Learning from a nanobody modelled against phosphoglycerate kinase

The target is a protein listed as phosphoglycerate kinase, and the chain used here may be just one domain of it.

Target sequence: MGLDMYAYRLKAAEGYSLPNTDVKFDLHEHDQFHYWRKHHDLHGWMRKVYECKGGTGPDFNCNSVRLEEEDLDALQVAILERQLPQTQGFFFGSNEPDDESDSDDLKFIQAARDAIREGYAVYYDSWW

The binder is a nanobody of 114 residues, numbered sequentially along its chain rather than by an antibody scheme.

Starting sequence: QVQLQESGGGLVQAGGSLRLSCAASGSLSSNVVVGWYRQAPGKQREFVAISHYDMIYYAGSVKGRFTISRDNAKNTVYLQMNSLEPEDTAVYYCNVIRRSETYWGQGTQVTVSA

The two are predicted to dock like this:
């Protein structure tokens, strides 16, 4: 068991606006363009964005959140400045980001920006 | 395109306070990324603070002493700097990030005397 994390892209039917949180349709039927497993710092960041956008899911499990370019801009700064939530102090040790994790997250950010600029909505979802 | 103009810098004694302002030419929604950076003579620009929605992050060296805030109705970003130390002496820049592009102000000098 563990945290699985997904990014999806999709286009709304003409004339429909897509919700910011907790879509009612099955995201797994849409184009999955990124996957992470057990990236808890990123999941914590996504939870904060979800809550800022009005999300009320108590566990942030199977709760989707829409990411827009401004969110991706903030995420990029958070990664580059080492500002993602950290677990230091809870366990008398440190979780240090590594270059491979940062590189994967930056790859996601670029793919998500490309999708948004092509007219897609981008959603993060997870389950654990 | 966003134009930014900082103000509020000056000379202050150690332990003192200053409040920097940054006027933006465009609309600032709560989701727009705004931040403060600083550059001391002979050093690289370093991160000070960032705000995105209610998500606020500080460099460790200023956490607890500096507060970023914004008034979106006035399109203005603030940096309240308390308990200033000589090591805080730098040119302070505000920035806004829009569509992957970073827009900078011209900077305002802060000098903290011992």
């Amino acid at each position: 068991m563990g945290l699985d994390m997904y990014a999806y892209r999709l286009k709304a039917a003409e004339g429909y606006s897509l919700p910011n949180t907790d879509v009612k349709f099955d995201l797994h039927e849409h184009d999955q363009f990124h996957y992470w497993r057990k990236h808890h710092d990123l999941h914590g960041w996504m939870r904060k964005v979800y809550e800022c956008k009005g999300g009320t899911g108590p566990d942030f499990n199977c709760n989707s959140v829409r990411l827009e370019e401004e969110d991706l801009d903030a995420l990029q700064v958070a990664i580059l400045e080492r500002q993602l939530p950290q677990t230091q102090g809870f366990f008398f040790g440190s979780n240090e980001p590594d270059d491979e994790s940062d590189s994967d997250d930056l790859k996601f950010i670029q793919a998500a920006r490309d999708a948004i600029r092509e007219g897609y909505a981008v959603y993060y979802d997870s389950w654990w | 395109q966003v134009q930014l103009q900082e103000s509020g810098g000056g000379l202050v004694q150690a332990g003192g306070s200053l409040r920097l302002s940054c006027a933006a030419s465009g609309s600032l929604s709560s989701n727009v990324v705004v931040g403060w950076y600083r550059q001391a003579p002979g050093k690289q620009r370093e991160f000070v603070a960032i705000s995105h929605y209610d998500m606020i992050y500080y460099a460790g060296s200023v956490k607890g002493r500096f507060t970023i805030s914004r008034d979106n109705a006035k399109n203005t970003v603030y940096l309240q700097m308390n308990s200033l130390e000589p090591e805080d002496t730098a040119v302070y820049y505000c920035n806004v990030i829009r569509r992957s592009e970073t827009y900078w102000g011209q900077g305002t000098q802060v000098t903290v005397s011992a």

The site is mostly helical. One stretch of the target presents Trp45, Lys48, Val49, Cys52 and Lys53. Another runs from the acidic Glu69, Glu70, Asp71 and Asp73 through Ala74, Val77 and Ala78 to Glu81, with Gln83 in a loop and Arg113 and Arg117 on a nearby helix.

Every structure here, and every gain, loss or tie, is computed rather than measured. All substitutions are in the binder, and each variant is built on and compared with the reference, the best design up to that point.

Q: The binder's Ser100, in CDR3, hydrogen-bonds to target Arg113 and Arg117 and, through its backbone, to Asp73. What is the predicted binding outcome of S100G?

A: An improvement, and this variant becomes the reference. Gly100 loses both arginine bonds but keeps the backbone bond, while the binder's Arg99 now packs against target Glu69. Removing the side chain may let the loop settle more comfortably.

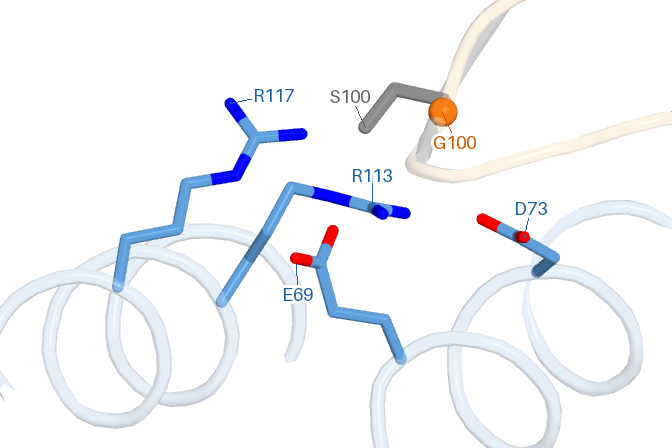
S100G is shown near target Glu69, Asp73, Arg113 and Arg117, with the old side chain in gray, the new residue in orange and the target's residues in blue. Dashes in these pictures mark polar contacts in a single prediction; the description keeps to bonds found in a majority of the models.

Q: In CDR2, Tyr53 rests on target Cys52 and Lys53, and Tyr57 on Gln83. In CDR3, Ile97 and Gly100 both meet target Asp73. Would Y53K, Y57A, I97N and G100R together hurt binding?

A: Yes, they are predicted to hurt badly, and no reliable binding arrangement emerges. The new positive charges might be repelled by target Lys53 and the arginines, but the four effects cannot be separated.

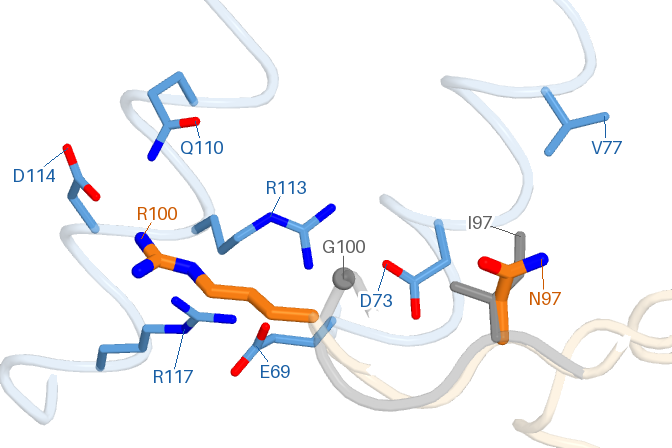
G100R and I97N are laid onto the reference's pose, near target Asp73, Val77, Arg113 and Arg117.

Q: The binder's Arg99 packs against and forms a salt bridge with target Glu69, and its backbone bonds to Arg117, whose like charge lies close by. Does R99E outperform the reference?

A: No, it is predicted to underperform. Glu99 keeps only the backbone bond. Reversing the charge ends the repulsion from target Arg117, but putting an acid beside Glu69 probably costs more.

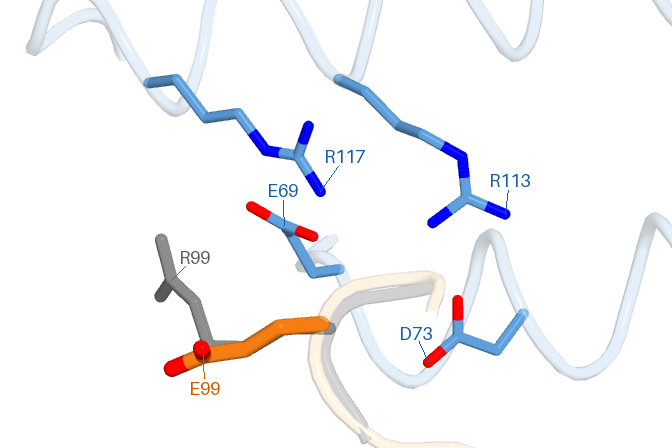
R99E is shown with target Glu69, Asp73, Arg113 and Arg117.

Q: His52, in CDR2, hydrogen-bonds to target Asp71 and lies against Ala74. Tyr53 covers target Cys52 and Lys53, and Arg99 pairs with Glu69. Is the variant with H52L, Y53W and R99Y a tighter or a looser binder?

A: Much looser, by prediction, with no dependable placement on the target. Leucine cannot hydrogen-bond through its side chain and tyrosine cannot supply the salt bridge, so lost polar pairings are a plausible cause.

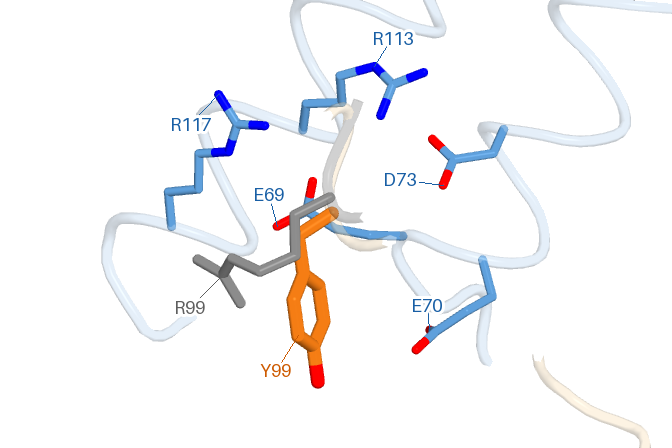
R99Y is shown with target Glu69, Glu70, Asp73 and Arg117.

Q: The binder's His52, Tyr57, Ile97 and Arg99 meet target Asp71, Gln83, Asp73 and Glu69, respectively. After H52N, Y57L, I97Y and R99N, does binding go down?

A: Yes, predicted binding falls steeply. The model again cannot place the binder with confidence, so there are no contacts to show which substitution is responsible.

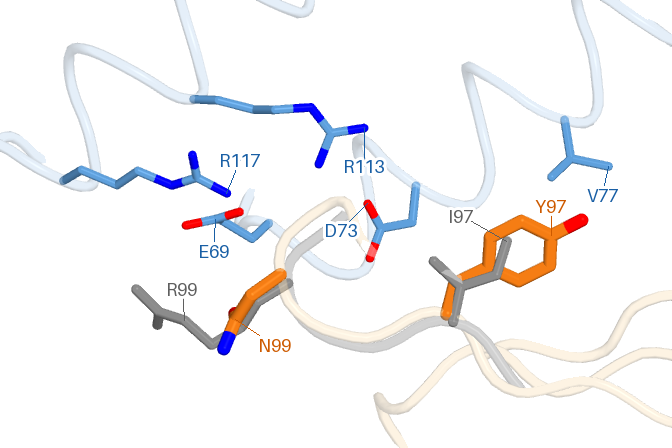
R99N and I97Y are shown with target Glu69, Asp73, Val77 and Arg117.

Q: Met55, in CDR2, nestles among target Trp45, Lys48, Val49 and Cys52. Is M55W an upgrade?

A: No, it is a large predicted downgrade. Trp55 still touches target Trp45 and Lys48 and reaches Pro85, but leaves Val49 and Cys52. The rigid double ring seems too bulky for the space that methionine fills.

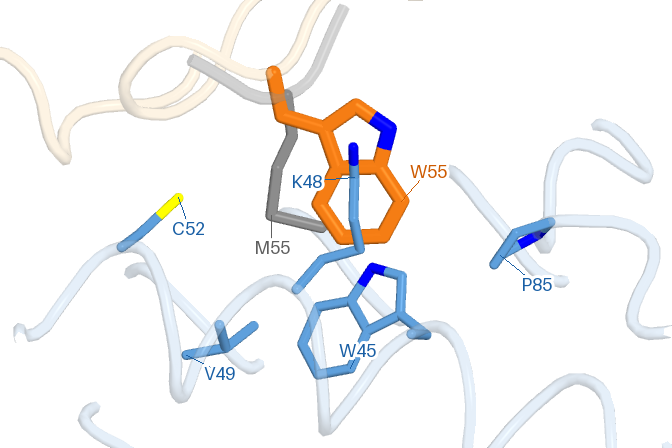
M55W is shown with target Trp45, Lys48, Val49, Cys52 and Pro85.

Q: Ser29 in CDR1 and Thr102 in CDR3 make no lasting target contact, whereas His52 bonds to target Asp71 and Ile97 leans on Asp73. What is the binding outcome of S29G, H52F, I97L and T102N?

A: A predicted reduction. Gly29 and Asn102 stay clear, and Leu97 still meets target Asp73. Phe52 packs on target Glu70, Asp71 and Ala74 but cannot hydrogen-bond. The binder's Tyr57 gains a bond to target Trp45, while Met55 loses Trp45, Val49 and Cys52. These losses likely outweigh the gains.

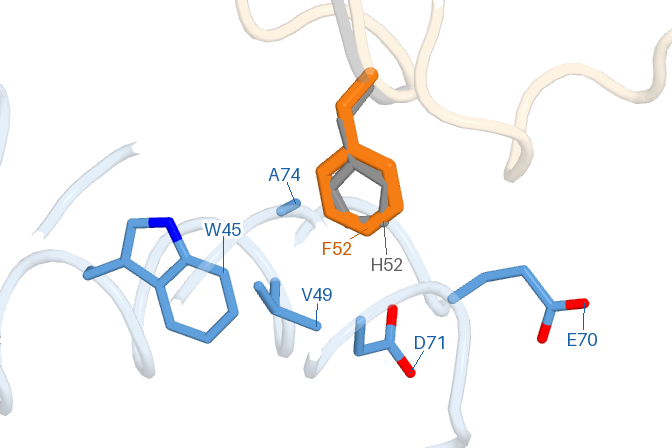
H52F is shown with target Trp45, Glu70, Asp71 and Ala74.

Q: Val33, in CDR1, touches target Asp73 and Ala74, Tyr57 touches Gln83, and Ile97 touches Asp73. Would V33I, Y57S and I97N weaken the binder's hold?

A: No, the prediction is no real effect, and the reference stays. All three keep their partners, Ile33 and Asn97 also reach target Val77, and framework Tyr37 gains a hydrogen bond to target Glu81. Additional contacts do not guarantee a better design.

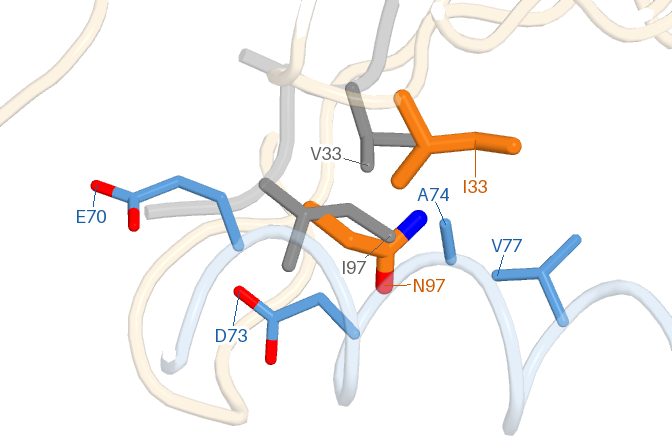
V33I and I97N are shown with target Asp73, Ala74 and Val77.

Q: His52 bonds to target Asp71, Tyr53 spans target Cys52 and Lys53, and Gly100 bonds to Asp73. Does the variant with H52Y, Y53H and G100R outperform the reference?

A: No, it is predicted to fall far short. Tyr52 bonds to both the side chain and backbone of target Asp71, but His53 loses Lys53, and Arg100 brings its charge close to target Arg113 and Arg117. The binder's Asn31, Met55 and Arg99 also lose packing. Repulsion and thinner packing probably contribute.

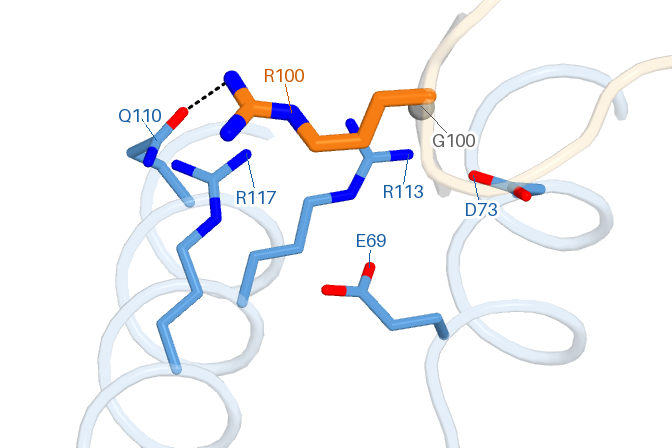
G100R is shown with target Asp73, Arg113 and Arg117.

Q: Tyr53 lies on target Cys52 and Lys53, Tyr57 lies on Gln83, and Arg99 pairs with Glu69. Do Y53F, Y57F and R99I make a tighter or a looser binder?

A: A far looser one is predicted. Both phenylalanines keep the tyrosines' contacts, and the binder's His52 adds target Glu70, but Ile99 only grazes Glu69, Asp73 and Arg117. A branched hydrocarbon among these charges is the likeliest culprit, though it is not tested alone.

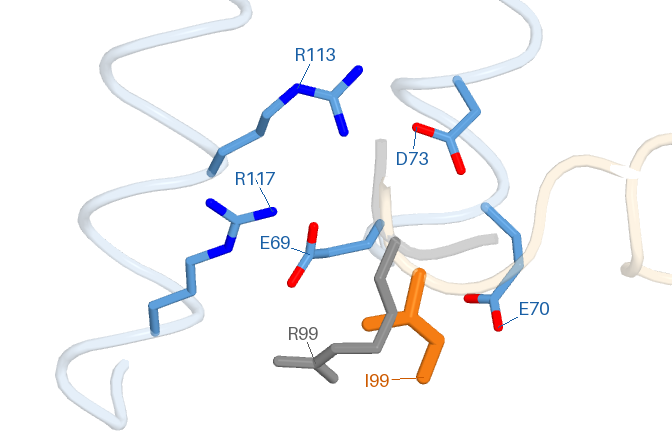
R99I is shown with target Glu69, Asp73 and Arg117.

Q: Met55 sits among target Trp45, Lys48, Val49 and Cys52, Tyr57 meets Gln83, and Arg99 lies between Glu69 and Arg117. After M55I, Y57L and R99H, does binding go down?

A: No, it is predicted to go up, and all three enter the reference. Ile55 holds target Lys48, Val49 and Cys52, and Leu57 moves onto Ala78. His99 packs on target Glu69, hydrogen-bonds to Glu70 and makes backbone bonds to Asp73 and Arg117. The binder's Phe47 adds target Val77, and His52 adds Glu70. Mostly neutral histidine may engage the acids without repelling Arg117, but the credit belongs to the set.

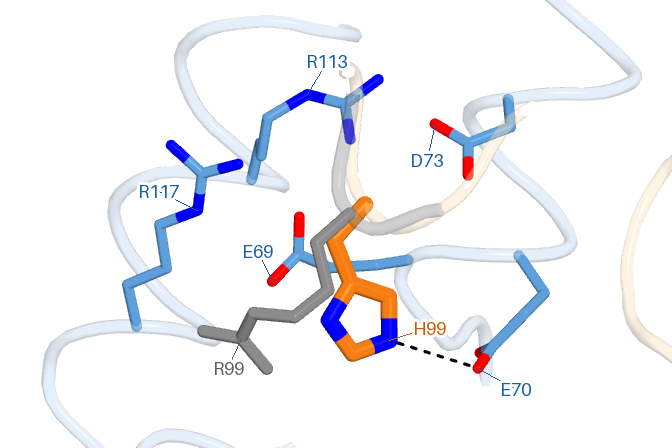
R99H is shown with target Glu69, Glu70, Asp73 and Arg117.

Q: Val33 touches target Asp73 and Ala74, His52 bonds to Asp71, Tyr53 covers Cys52 and Lys53, and His99 bonds to Glu70. Is the combination of V33I, H52N, Y53W and H99Y an upgrade?

A: No, it is a severe predicted downgrade, with no trustworthy model of the complex. Y53W and tyrosine at binder position 99 also came together in an earlier poor variant, which makes both suspect without isolating either.

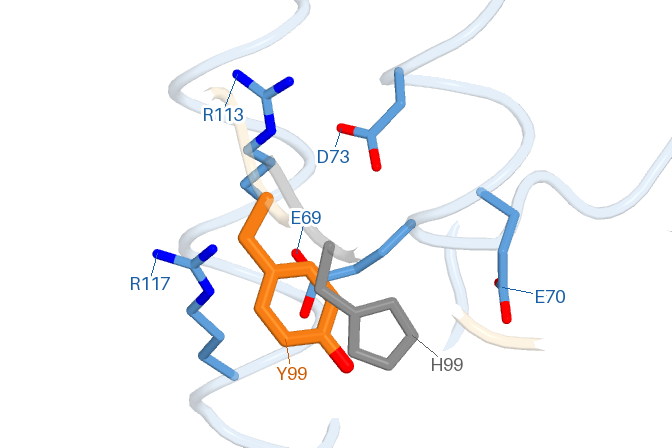
H99Y is shown with target Glu69, Glu70, Asp73 and Arg117.

Q: Val32, in CDR1, brushes target Glu70, His52 bonds to Asp71, Leu57 rests on Ala78, and His99 bonds to Glu70. What is the binding outcome of V32I, H52F, L57E and H99R?

A: A predicted reduction. Ile32 remains peripheral, while Glu57 and Arg99 form salt bridges with target Lys48 and Glu69. However, the hydrogen bonds to target Asp71 and Glu70 vanish, Arg99 again nears Arg117's charge, and the binder's Phe47 leaves Val77. The bridges apparently cannot compensate.

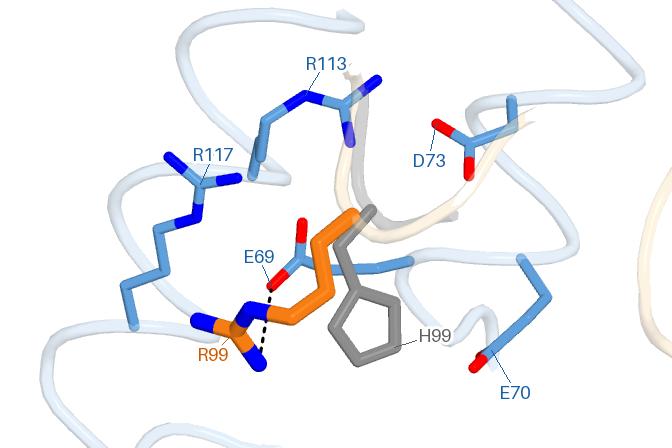
H99R is shown with target Glu69, Glu70, Asp73 and Arg117.

Q: Leu57 packs against target Ala78, its CDR2 neighbour Tyr58 skims Gln83, and Gly100 bonds to Asp73. Would L57Y, Y58H and G100Y hurt binding?

A: Yes, they are expected to hurt a great deal. Tyr57 bonds to target Trp45, and His58 stays marginal. Tyr100 presses on target Glu69 and Arg113 and loses the backbone bond to Asp73, while His99 switches its bond from Glu70 to Glu69. A large ring at position 100 may push the loop out of place.

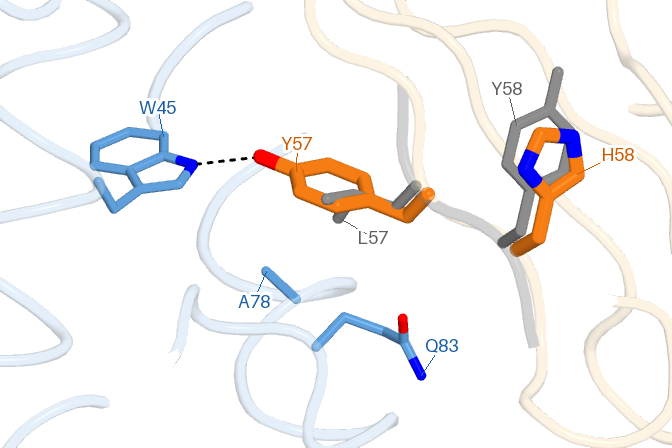
L57Y and Y58H are shown with target Trp45, Ala78 and Gln83.

Q: His52 bonds to target Asp71, and Tyr53 spans Cys52 and Lys53. In CDR3, Arg98 grazes target Asp73 and Gly100 bonds to it. Does the variant with H52Y, Y53I, R98L and G100N outperform the reference?

A: No, it underperforms in the prediction. Tyr52 bonds to target Asp71, Leu98 stays at the fringe, and Asn100 keeps Asp73 and adds a bond to Gln76. But Ile53 loses target Lys53, Ile55 loses Cys52, and Asn31 loses Glu70. Poorer CDR2 packing is one possible explanation.

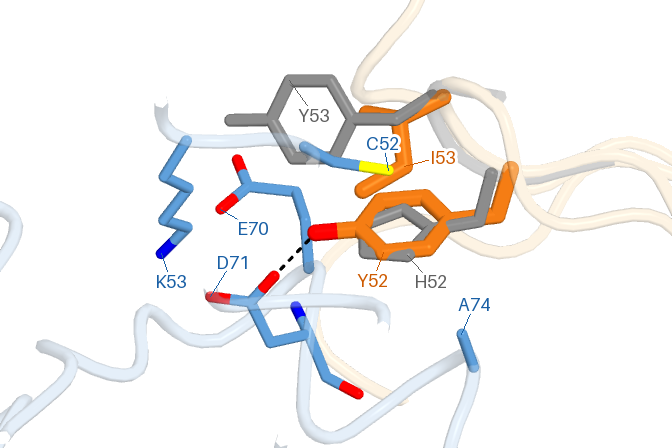
H52Y and Y53I are shown with target Cys52, Lys53, Asp71 and Ala74.

Q: Asn31, in CDR1, touches target Glu70, Val33 touches Asp73 and Ala74, Leu57 touches Ala78, and His99 bonds to Glu70, Asp73 and Arg117. Do N31T, V33H, L57V and H99Y give tighter or looser binding?

A: Far looser predicted binding, and the binder shifts position. Val57 spreads over target Val77, Ala78, Glu81 and Gln83, but Thr31 and Tyr99 lose steady contact, His33 keeps only Ala74, and Ile55 leaves Val49 and Cys52. Gains at one edge seem unable to replace the hold on the acidic patch.

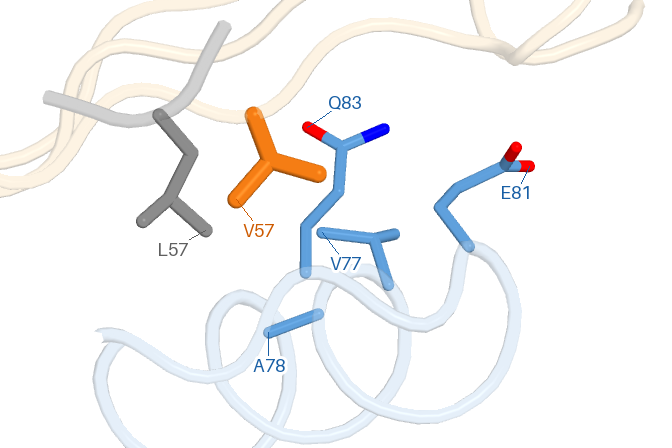
L57V is shown with target Val77, Ala78, Glu81 and Gln83.

Q: Val32 brushes target Glu70, Val33 packs on Asp73 and Ala74, His52 bonds to Asp71, and Thr102 has no steady partner. After V32I, V33T, H52Y and T102H, does binding go down?

A: No, predicted binding rises, and this variant becomes the reference. Tyr52 keeps a bond to target Asp71 and reaches Trp45. Thr33 touches the target only lightly, and Ile32 and His102 make no steady contact. The binder's Arg98 gains a salt bridge with target Glu70 and Tyr58 a backbone bond to Gln83, although Ile55 loses Val49. H52Y also appears in two poorer variants, so any benefit probably depends on its companions, perhaps on retaining Tyr53 and Gly100.

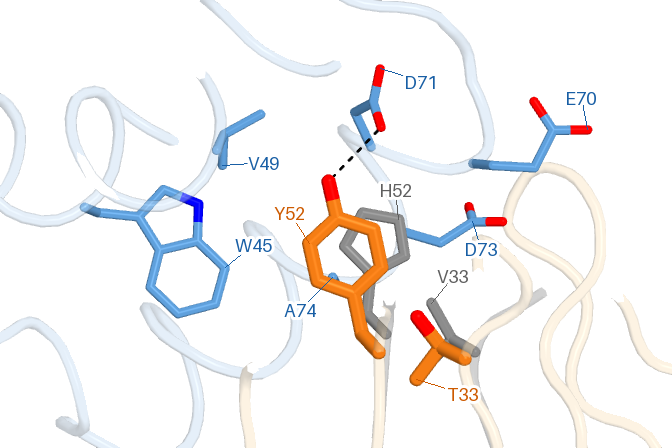
H52Y and V33T are shown with target Trp45, Asp71, Asp73 and Ala74.

Q: The binder's Arg98 now forms a salt bridge with target Glu70. Is R98Y an upgrade?

A: No, it is a predicted sidegrade, so Arg98 stays. Tyr98 and His99 both pack against target Glu70, which may offset the lost bridge.

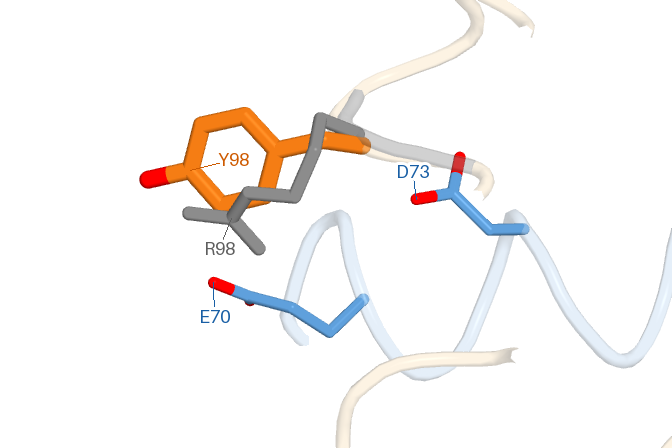
R98Y is shown with target Glu70 and Asp73.

The best design overall carries V32I, V33T, H52Y, M55I, Y57L, R99H, S100G and T102H. It is predicted to be far better than the start, and its interface is modelled with confidence.

Final sequence: QVQLQESGGGLVQAGGSLRLSCAASGSLSSNITVGWYRQAPGKQREFVAISYYDIILYAGSVKGRFTISRDNAKNTVYLQMNSLEPEDTAVYYCNVIRHGEHYWGQGTQVTVSA

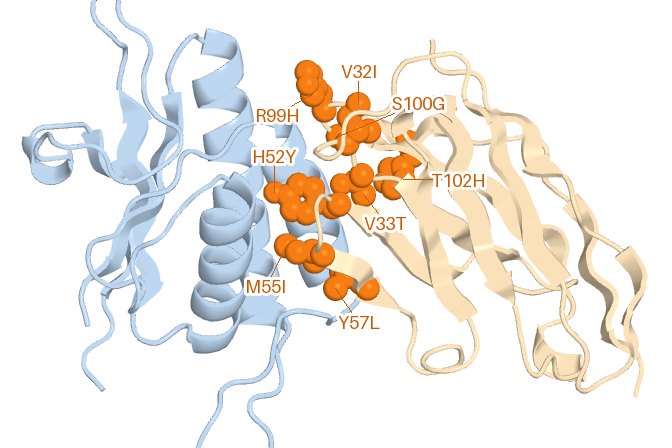
The final complex shows the target in pale blue, the binder in pale orange and the side chains that differ from the start as orange spheres.

On the CDR2 side, the predictions favor a ring at binder position 52 that can hydrogen-bond to target Asp71, and tyrosine at 53 over target Cys52 and Lys53, although 53 is never varied alone. Position 55 suits a medium hydrophobic side chain that reaches target Cys52, since every variant seen to lose that contact fares worse. Position 57 is more tolerant, with leucine lying across target Trp45, Ala78 and Gln83, while the binder's Phe47 and Ile50 cover target Val77.

At the charged end, they favor histidine at binder position 99 and glycine at 100, with backbone bonds to target Asp73 and Arg117. Asn31 and Ile97 add packing on target Glu70 and Asp73, and position 98 accepts either arginine or tyrosine beside Glu70.

The clearest things to avoid are tryptophan at 55 and glutamate at 99, each predicted to be harmful on its own. With less certainty, because they come in combinations, the predictions also disfavor phenylalanine at 52, isoleucine or tyrosine at 99, and bulk or positive charge at 100.